Reading a nanobody interface with a PilZ domain protein

The starting design is a 115-residue nanobody that sits against several strands and neighboring loops of its target, a PilZ domain-containing protein from Nitrospirota. All structures and rankings here are computed predictions, and none has been tested by experiment.

Target sequence: MKNQRKHERVHVQFRSHFSMKGKMLAGDGDLTDLSPGGCRILSPVQVLVGAEVELCIFPGDSANPILIDGATVRWCRPNEFGLSFTKIRVPVQRQLTDVWRKLAKPA

Starting nanobody: QLQLVESGGGLVQAGGSMRLSCAASRNIRRYFWGWHRQAPGKQRELVAKIVFEFGFYADSVKGRFTISRDNTKNTVYLQMNSLKVEDTAVYYCAADLINGEETYWGQGTQVTVSS

Predicted starting complex, target first:
């Protein structure tokens, strides 16, 4: 088992839905740049750094949706923002890692 | 114009159960849904919301309340079990369009829990 400090991000184009924790504000966006610990979302919805969101990822290929119970906005730009995943149930973390591992294969 | 009409409220004894319904005037698949409540003298608070197929809840109601929807009936539900006096409030159904900034509200239904 290798000692690694960060995971490579893979380029994907998954649909996603997100909602602001504790609020009635939600949007959808294209999820890109996926790792086991974070992602980038392309969306026109305005978010603030430090905001907490719930995130649902739709990987396609008949895979079940992936629910991230909590993620934090780490950076934002007008049509995109970056998330770090902060609350993930253990079975969901396995699911996310499996999706990421399958897509990280060399072309 | 989405219209929301709540029903199912009323008087119930503590420990009892009640199911609220929220009928929507059109297809509800493109909306995120929530139930809020406002007790006398308090601010309106989010109690539960459903994002796609997943429910999220305030800590005060976790394990007792369940939000659900039936897209074929254009209806959203709040099942409330193990009710407490502090659950007494007017309950409002709310909906937002995906990527929208406008919240649609019902007129509310009173829930009164007596000891």
């Amino acid at each position: 088992m290798k000692n690694q400090r960060k995971h490579e991000r893979v380029h994907v184009q998954f649909r996603s839905h997100f909602s602001m924790k504790g609020k009635m504000l939600a949007g959808d966006g294209d999820l890109t740049d996926l790792s086991p610990g974070g992602c980038r979302i392309l969306s026109p919805v305005q978010v603030l750094v430090g905001a907490e969101v719930e995130l649902c990822i739709f990987p396609g290929d008949s895979a079940n949706p992936i629910l991230i119970d909590g993620a934090t906005v780490r950076w934002c730009r007008p049509n995109e923002f970056g998330l770090s995943f902060t609350k993930i149930r253990v079975p969901v973390q396995r699911q996310l890692t499996d999706v990421w591992r399958k897509l990280a294969k060399p072309a | 114009q989405l219209q929301l009409v709540e029903s199912g409220g009323g008087l119930v004894q503590a420990g009892g159960s009640m199911r609220l319904s929220c009928a929507a005037s059109r297809n509800i698949r493109r909306y995120f849904w929530g139930w809020h409540r406002q007790a006398p003298g308090k601010q309106r608070e989010l109690v539960a919301k459903i994002v796609f197929e997943f429910g999220f809840y305030a800590d005060s109601v976790k394990g007792r309340f369940t939000i659900s929807r039936d897209n074929t009936k254009n209806t959203v539900y709040l099942q409330m079990n193990s009710l407490k006096v502090e659950d007494t409030a007017v309950y409002y159904c709310a909906a937002d369009l995906i990527n929208g900034e406008e919240t649609y509200w019902g007129q509310g239904t009173q829930v009164t829990v007596s000891s």

Residues are numbered sequentially along each chain, without an antibody numbering scheme. In the nanobody's first binding loop, CDR1, Phe32 rests on target Ala26. CDR2 supplies Lys49, which makes polar contacts, and the rings of Phe52, Phe54 and Phe56. In CDR3, Ile98 and Asn99 lie along target Gly27 and Asp28, while framework residues His36 and Leu46 meet the target loop carrying Met24. Each candidate is compared with the reference, the best design so far.

What happens on changing phenylalanine 32 to valine, replacing the CDR1 ring that rests on target Ala26?

Prediction: The candidate ranks far higher and becomes the reference. Val32 touches target Met24 instead of Ala26. A plausible reading is that the ring is too bulky here, and a compact side chain lets the surrounding interface settle.

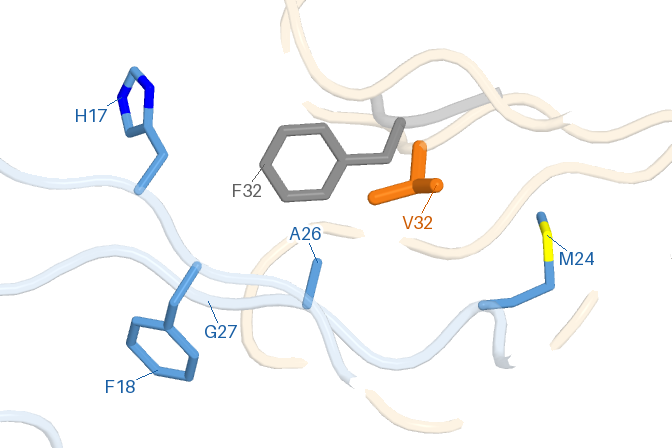
Phenylalanine 32 to valine near target Met24 and Ala26, with the old side chain in gray, the new one in orange and target residues in blue. The close-ups each come from a single predicted structure, whose polar contacts are dashed; the discussion ignores those that don't recur across predictions.

How does isoleucine 98 to tyrosine fare? This CDR3 isoleucine lies against target Gly27 and Asp28.

Prediction: The two designs rank about level, so Ile98 stays. The tyrosine leans on target Ala26 instead, apparently trading one patch of surface for another of similar value.

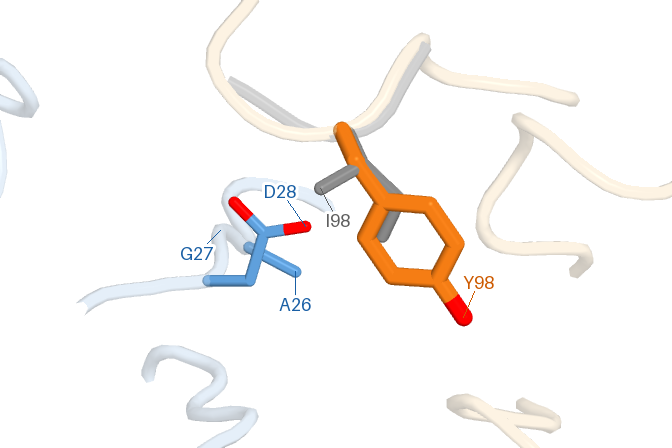
Isoleucine 98 to tyrosine, beside target Ala26, Gly27 and Asp28.

Gly34 in CDR1 only grazes target Met24. What comes of changing glycine 34 to isoleucine?

Prediction: This candidate comes out far behind, and it cannot be placed on the target with confidence. There are no reliable contacts to inspect, but a branched side chain may take up room that target Met24 needs, or disturb the nanobody's own packing.

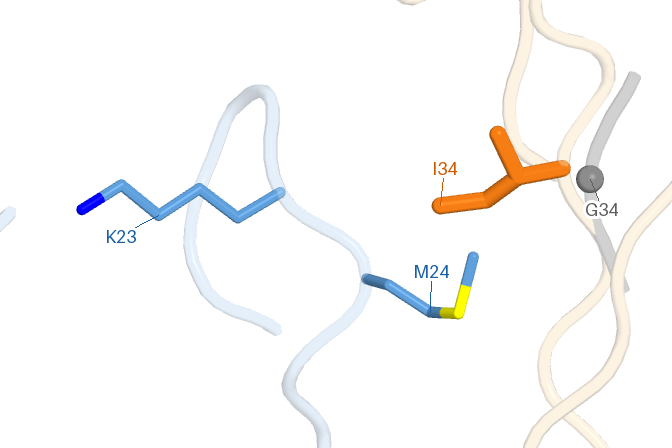
Glycine 34 to isoleucine, with target Lys23 and Met24.

What about phenylalanine 52 to glutamate, which puts a charge where a CDR2 ring meets target His17?

Prediction: The ranking hardly moves, and the reference stands. Glu52 stays against His17 and hydrogen-bonds to it, which may make up for the missing ring. Elsewhere, binder Lys62 comes near target Lys87, another positive charge.

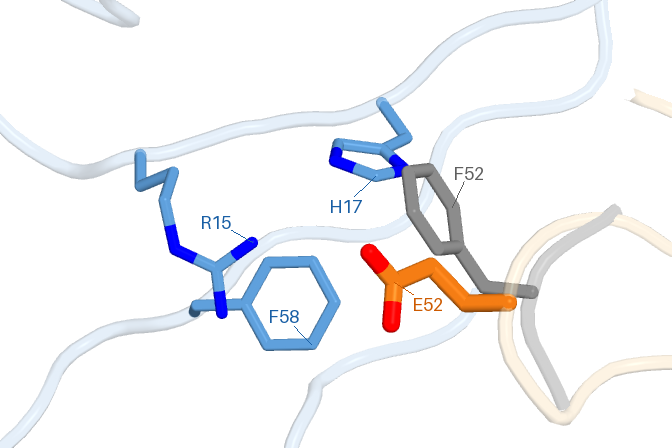
Phenylalanine 52 to glutamate, near target Arg15, His17 and Phe58.

Further along CDR2, Phe54 covers target Cys56 and Leu67. How does phenylalanine 54 to glycine compare?

Prediction: It ranks lower. Glycine makes no lasting contact with the target, so the likely cost is an uncovered hydrophobic patch, perhaps along with a floppier loop.

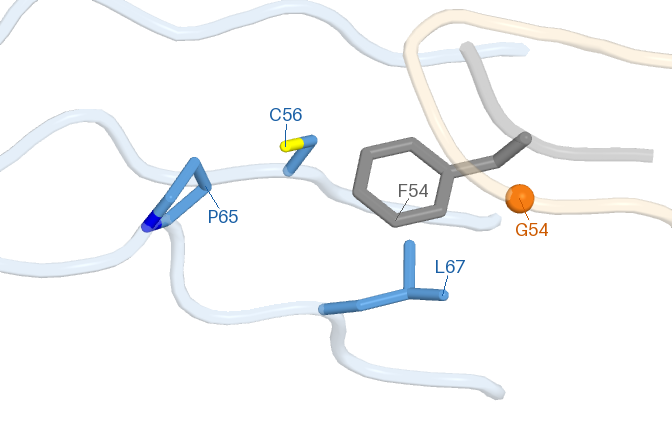
Phenylalanine 54 to glycine, with target Cys56, Pro65 and Leu67.

And phenylalanine 52 to glycine, which removes the ring lying against target His17?

Prediction: This one roughly ties with the reference, which is kept. Gly52 has no consistent target contact, binder Val32 loses touch with target Met24, and binder Lys62 again approaches target Lys87. The phenylalanine at 52 seems to contribute less than the one at 54, although both touch the target.

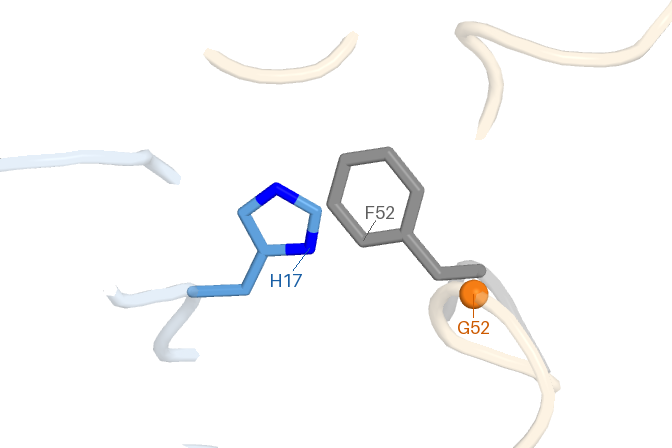
Phenylalanine 52 to glycine, next to target His17.

At the base of CDR3, Ala94 just brushes target Met24. What does alanine 94 to lysine do?

Prediction: The candidate finishes about even and is not carried forward. Lys94 settles against Met24, presumably using the hydrocarbon part of its side chain, while binder Asn99 loses contact with target Val45. The changes may offset each other, or neither may matter much.

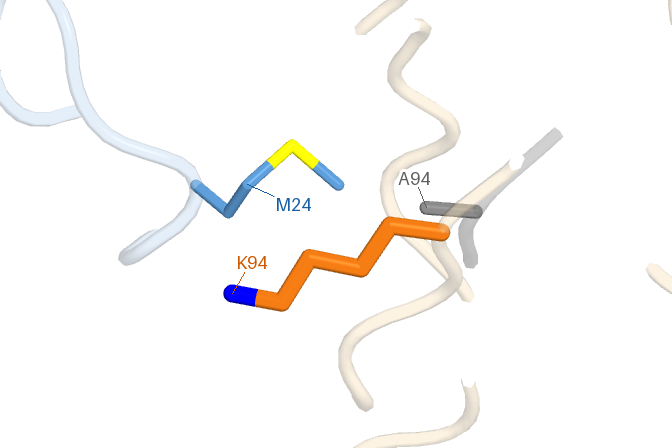
Alanine 94 to lysine, beside target Met24.

What follows from isoleucine 98 to leucine, which moves a branch in the side chain touching target Gly27 and Asp28?

Prediction: The rank is essentially unchanged, and Ile98 remains. Leucine keeps those contacts and also reaches target Ala26. Touching more of this strand does not by itself appear to help.

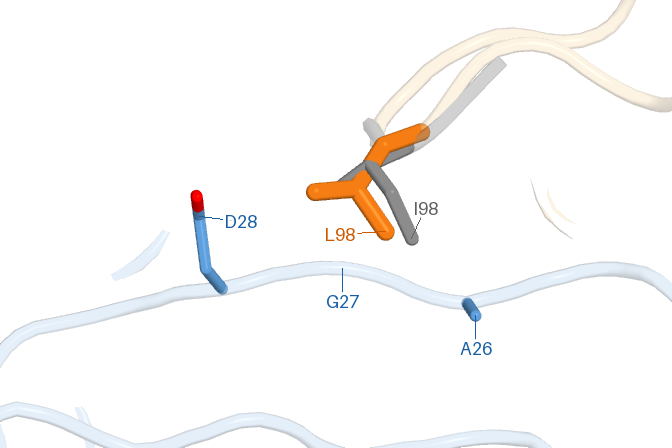
Isoleucine 98 to leucine, along target Ala26, Gly27 and Asp28.

Binder Asn99 forms a backbone-to-backbone hydrogen bond with target Ala26, lies against Gly27 and Val45, and hydrogen-bonds to both the backbone and side chain of Asp28. How does asparagine 99 to histidine turn out?

Prediction: It comes out level, leaving the reference in place. His99 reproduces all those interactions and adds a contact with target Pro44. Its ring nitrogens can donate or accept hydrogen bonds, which probably lets it stand in for the amide.

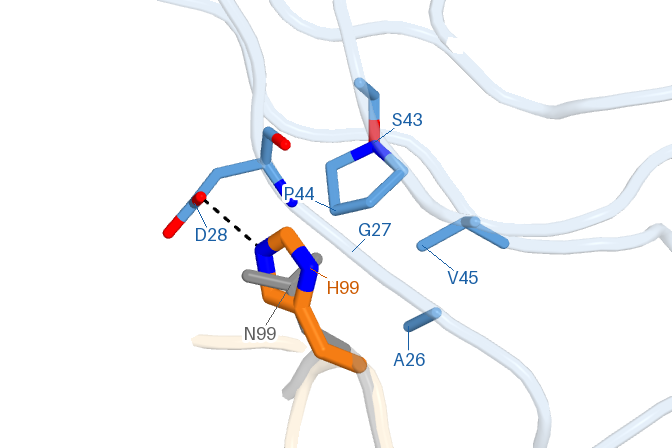
Asparagine 99 to histidine, among target Ala26, Asp28, Pro44 and Val45.

In CDR2, Lys49 hydrogen-bonds to target Ser19 and the backbone of Met20 and Lys23, and forms a salt bridge with target Glu54. What is the effect of lysine 49 to isoleucine?

Prediction: The candidate ranks far lower, with no dependable docked arrangement. Isoleucine is shorter and its side chain offers neither charge nor hydrogen bonds, so it probably leaves a cluster of target oxygen atoms without a partner.

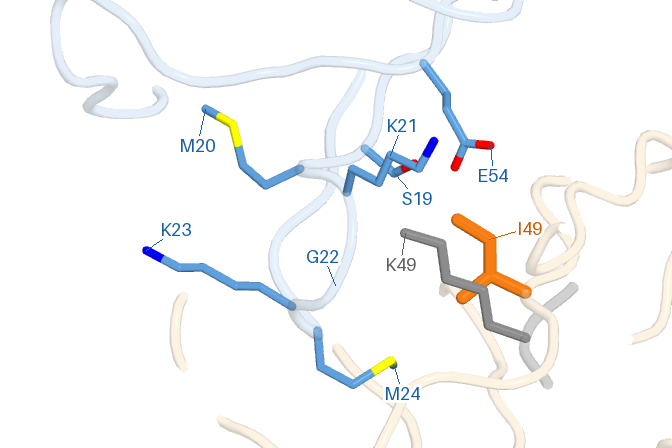
Lysine 49 to isoleucine, with target Ser19, Met20, Lys23 and Glu54.

Where does glycine 34 to leucine land? The glycine scarcely reaches target Met24, and leucine branches further from the backbone than isoleucine does.

Prediction: It falls far behind, again without a trustworthy placement on the target. Both branching patterns fare badly, which suggests that bulk itself is the trouble at this position.

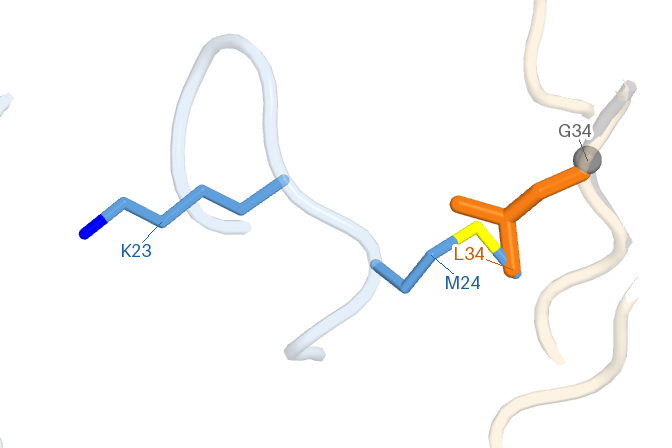
Glycine 34 to leucine, overlaid on the reference's pose, with target Lys23 and Met24.

What about phenylalanine 52 to tyrosine, adding a hydroxyl to the ring that meets target His17?

Prediction: The candidate comes out ahead, and Tyr52 joins Val32 in the reference. The ring stays on His17 and now also reaches target Asp28, forming a hydrogen bond with it. Binder Phe54 gains a contact with His17 too. Since glutamate and glycine only match phenylalanine here, the link to Asp28 is the likeliest source of the gain.

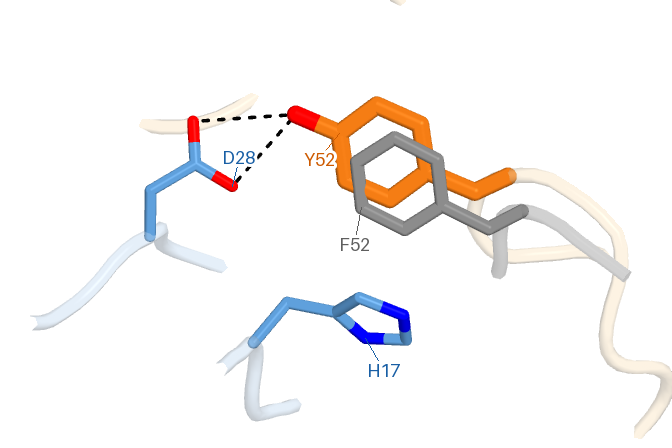
Phenylalanine 52 to tyrosine, with target His17 and Asp28.

In this reference, binder Ile98 touches only target Gly27. How does isoleucine 98 to leucine do in this setting?

Prediction: This time it ranks lower. Leu98 keeps Gly27 and adds target Ala26, so the contacts do not explain the drop. A mutation that is neutral in one design need not be neutral in a close relative.

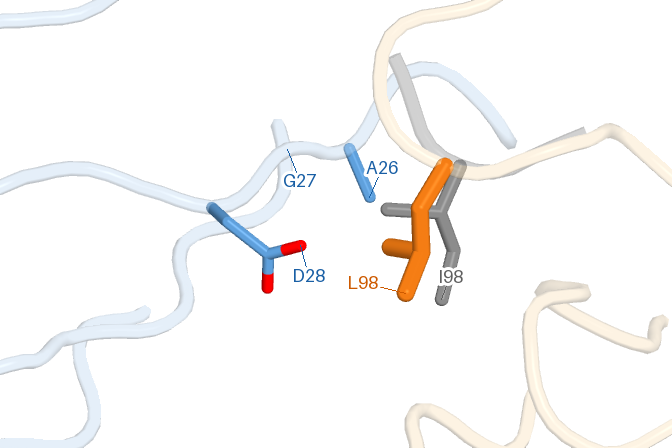
Isoleucine 98 to leucine, beside target Ala26, Gly27 and Asp28.

Binder Val32 sits against target Met24. What happens with valine 32 to phenylalanine, restoring the starting residue now that Tyr52 is present?

Prediction: The reversal comes out far behind. The ring touches target Met24, Leu25 and Ala26, but binder Asp96 loses its contact with Met24, and binder Asn99 loses its hydrogen bond to the target Asp28 side chain. The larger residue seems to make its own contacts at the expense of CDR3.

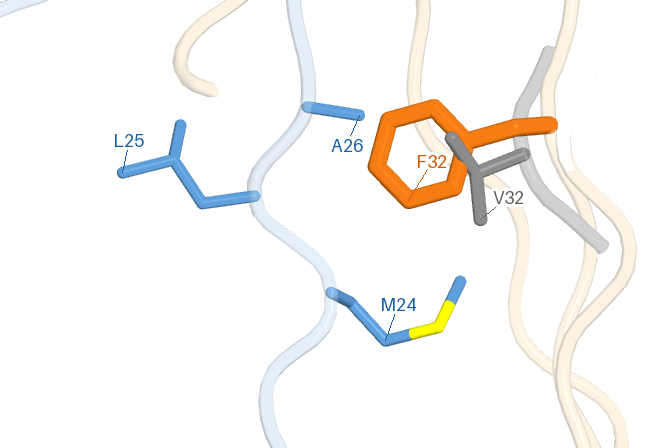
Valine 32 to phenylalanine, against target Met24, Leu25 and Ala26.

What does tyrosine 52 to asparagine change? The tyrosine spans target His17 and Asp28, hydrogen-bonding to the latter.

Prediction: The candidate ranks lower. Asn52 still touches His17 but seems too short to reach Asp28. Binder Phe54 also parts from His17, and binder Asn99 loses its hydrogen bond to the Asp28 side chain. A polar group apparently needs the right reach to be useful here.

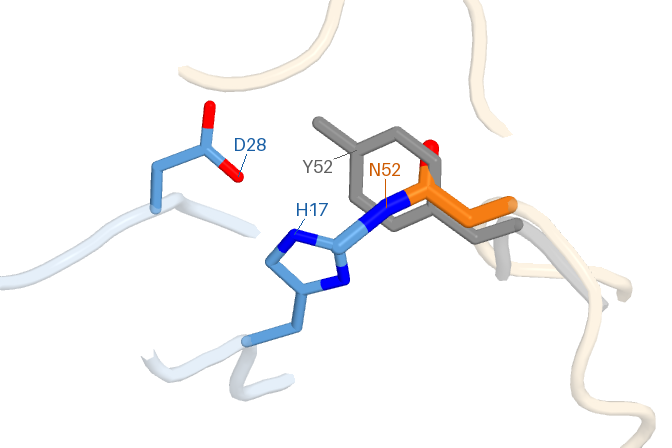
Tyrosine 52 to asparagine, near target His17 and Asp28.

How does asparagine 99 to tyrosine compare? The asparagine pairs with the backbone of target Ala26, touches Gly27 and Val45, and hydrogen-bonds to the backbone and side chain of Asp28.

Prediction: It ranks far lower. Tyr99 keeps the bonds to the target backbone and adds a contact with Pro44, but loses the bond to the Asp28 side chain. Binder Phe54 also trades target His17 for Phe58. Histidine kept that Asp28 bond and held level, so its loss, perhaps forced by the larger ring, is a reasonable suspect.

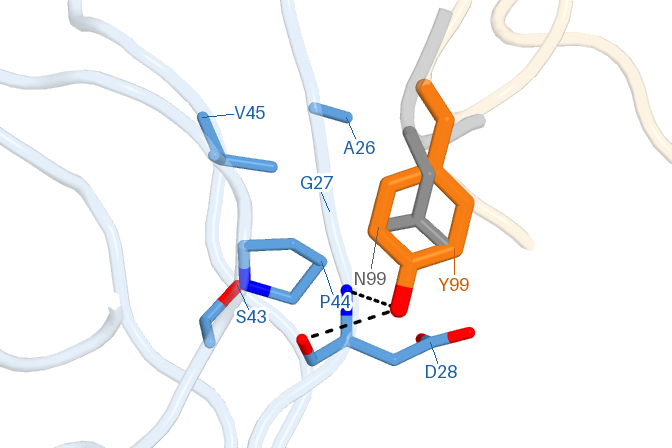
Asparagine 99 to tyrosine, among target Ala26, Asp28, Pro44 and Val45.

Trp33 in CDR1 makes only glancing contact with target Met24. What comes of tryptophan 33 to methionine?

Prediction: The candidate ranks higher and becomes the reference. Met33 hardly touches Met24 either, but in CDR3, Ile98 gains contact with target Ala26 and Asn99 nestles against target Asp28. The benefit is probably indirect, with a slimmer, more flexible side chain letting CDR3 seat differently.

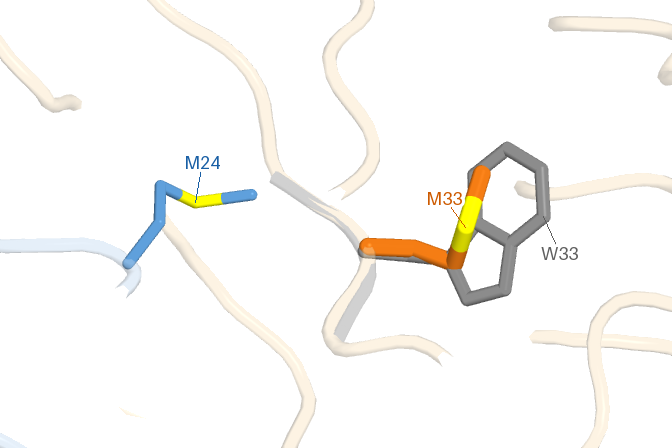
Tryptophan 33 to methionine, with target Met24.

That candidate is the best design overall. It carries Val32, Met33 and Tyr52, ranks far higher than the starting design, and has a confidently predicted interface.

Final nanobody: QLQLVESGGGLVQAGGSMRLSCAASRNIRRYVMGWHRQAPGKQRELVAKIVYEFGFYADSVKGRFTISRDNTKNTVYLQMNSLKVEDTAVYYCAADLINGEETYWGQGTQVTVSS

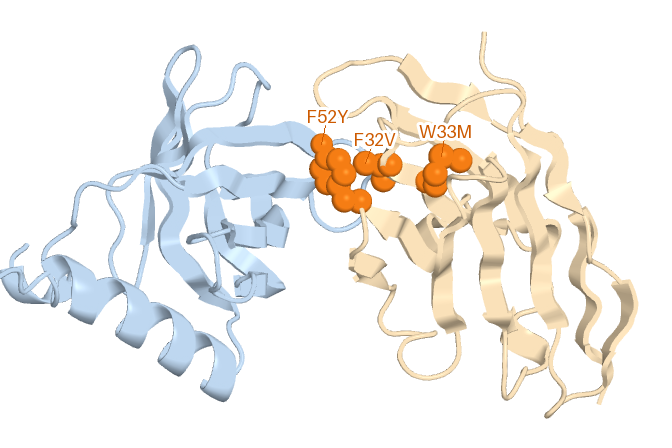
The whole final complex, with the target in pale blue, the nanobody in pale orange and the side chains that differ from the start as orange spheres.

Against this target, the predictions favor a binder that satisfies its polar sites. One is formed by target Ser19, Glu54 and the backbone of Met20 and Lys23, and suits the long, positively charged lysine at binder position 49. The other centers on target Asp28. It favors tyrosine at binder position 52, long enough to hydrogen-bond there while resting on target His17, and a compact hydrogen-bonding residue at 99, where asparagine and histidine rank alike and the backbone pairs with target Ala26.

Around these sites, the predictions favor hydrophobic side chains of suitable size. Phenylalanine is preferred to glycine at binder position 54, over target Cys56. Near target Met24, smaller residues do better: valine at binder position 32, methionine in place of tryptophan at 33, and glycine at 34. Position 94 tolerates lysine, and neither alternative tried at 98 beats isoleucine. The changes to avoid are added bulk at 32 or 34, a hydrophobic replacement for Lys49, removal of the ring at 54, and mutations that give up hydrogen bonds to target Asp28.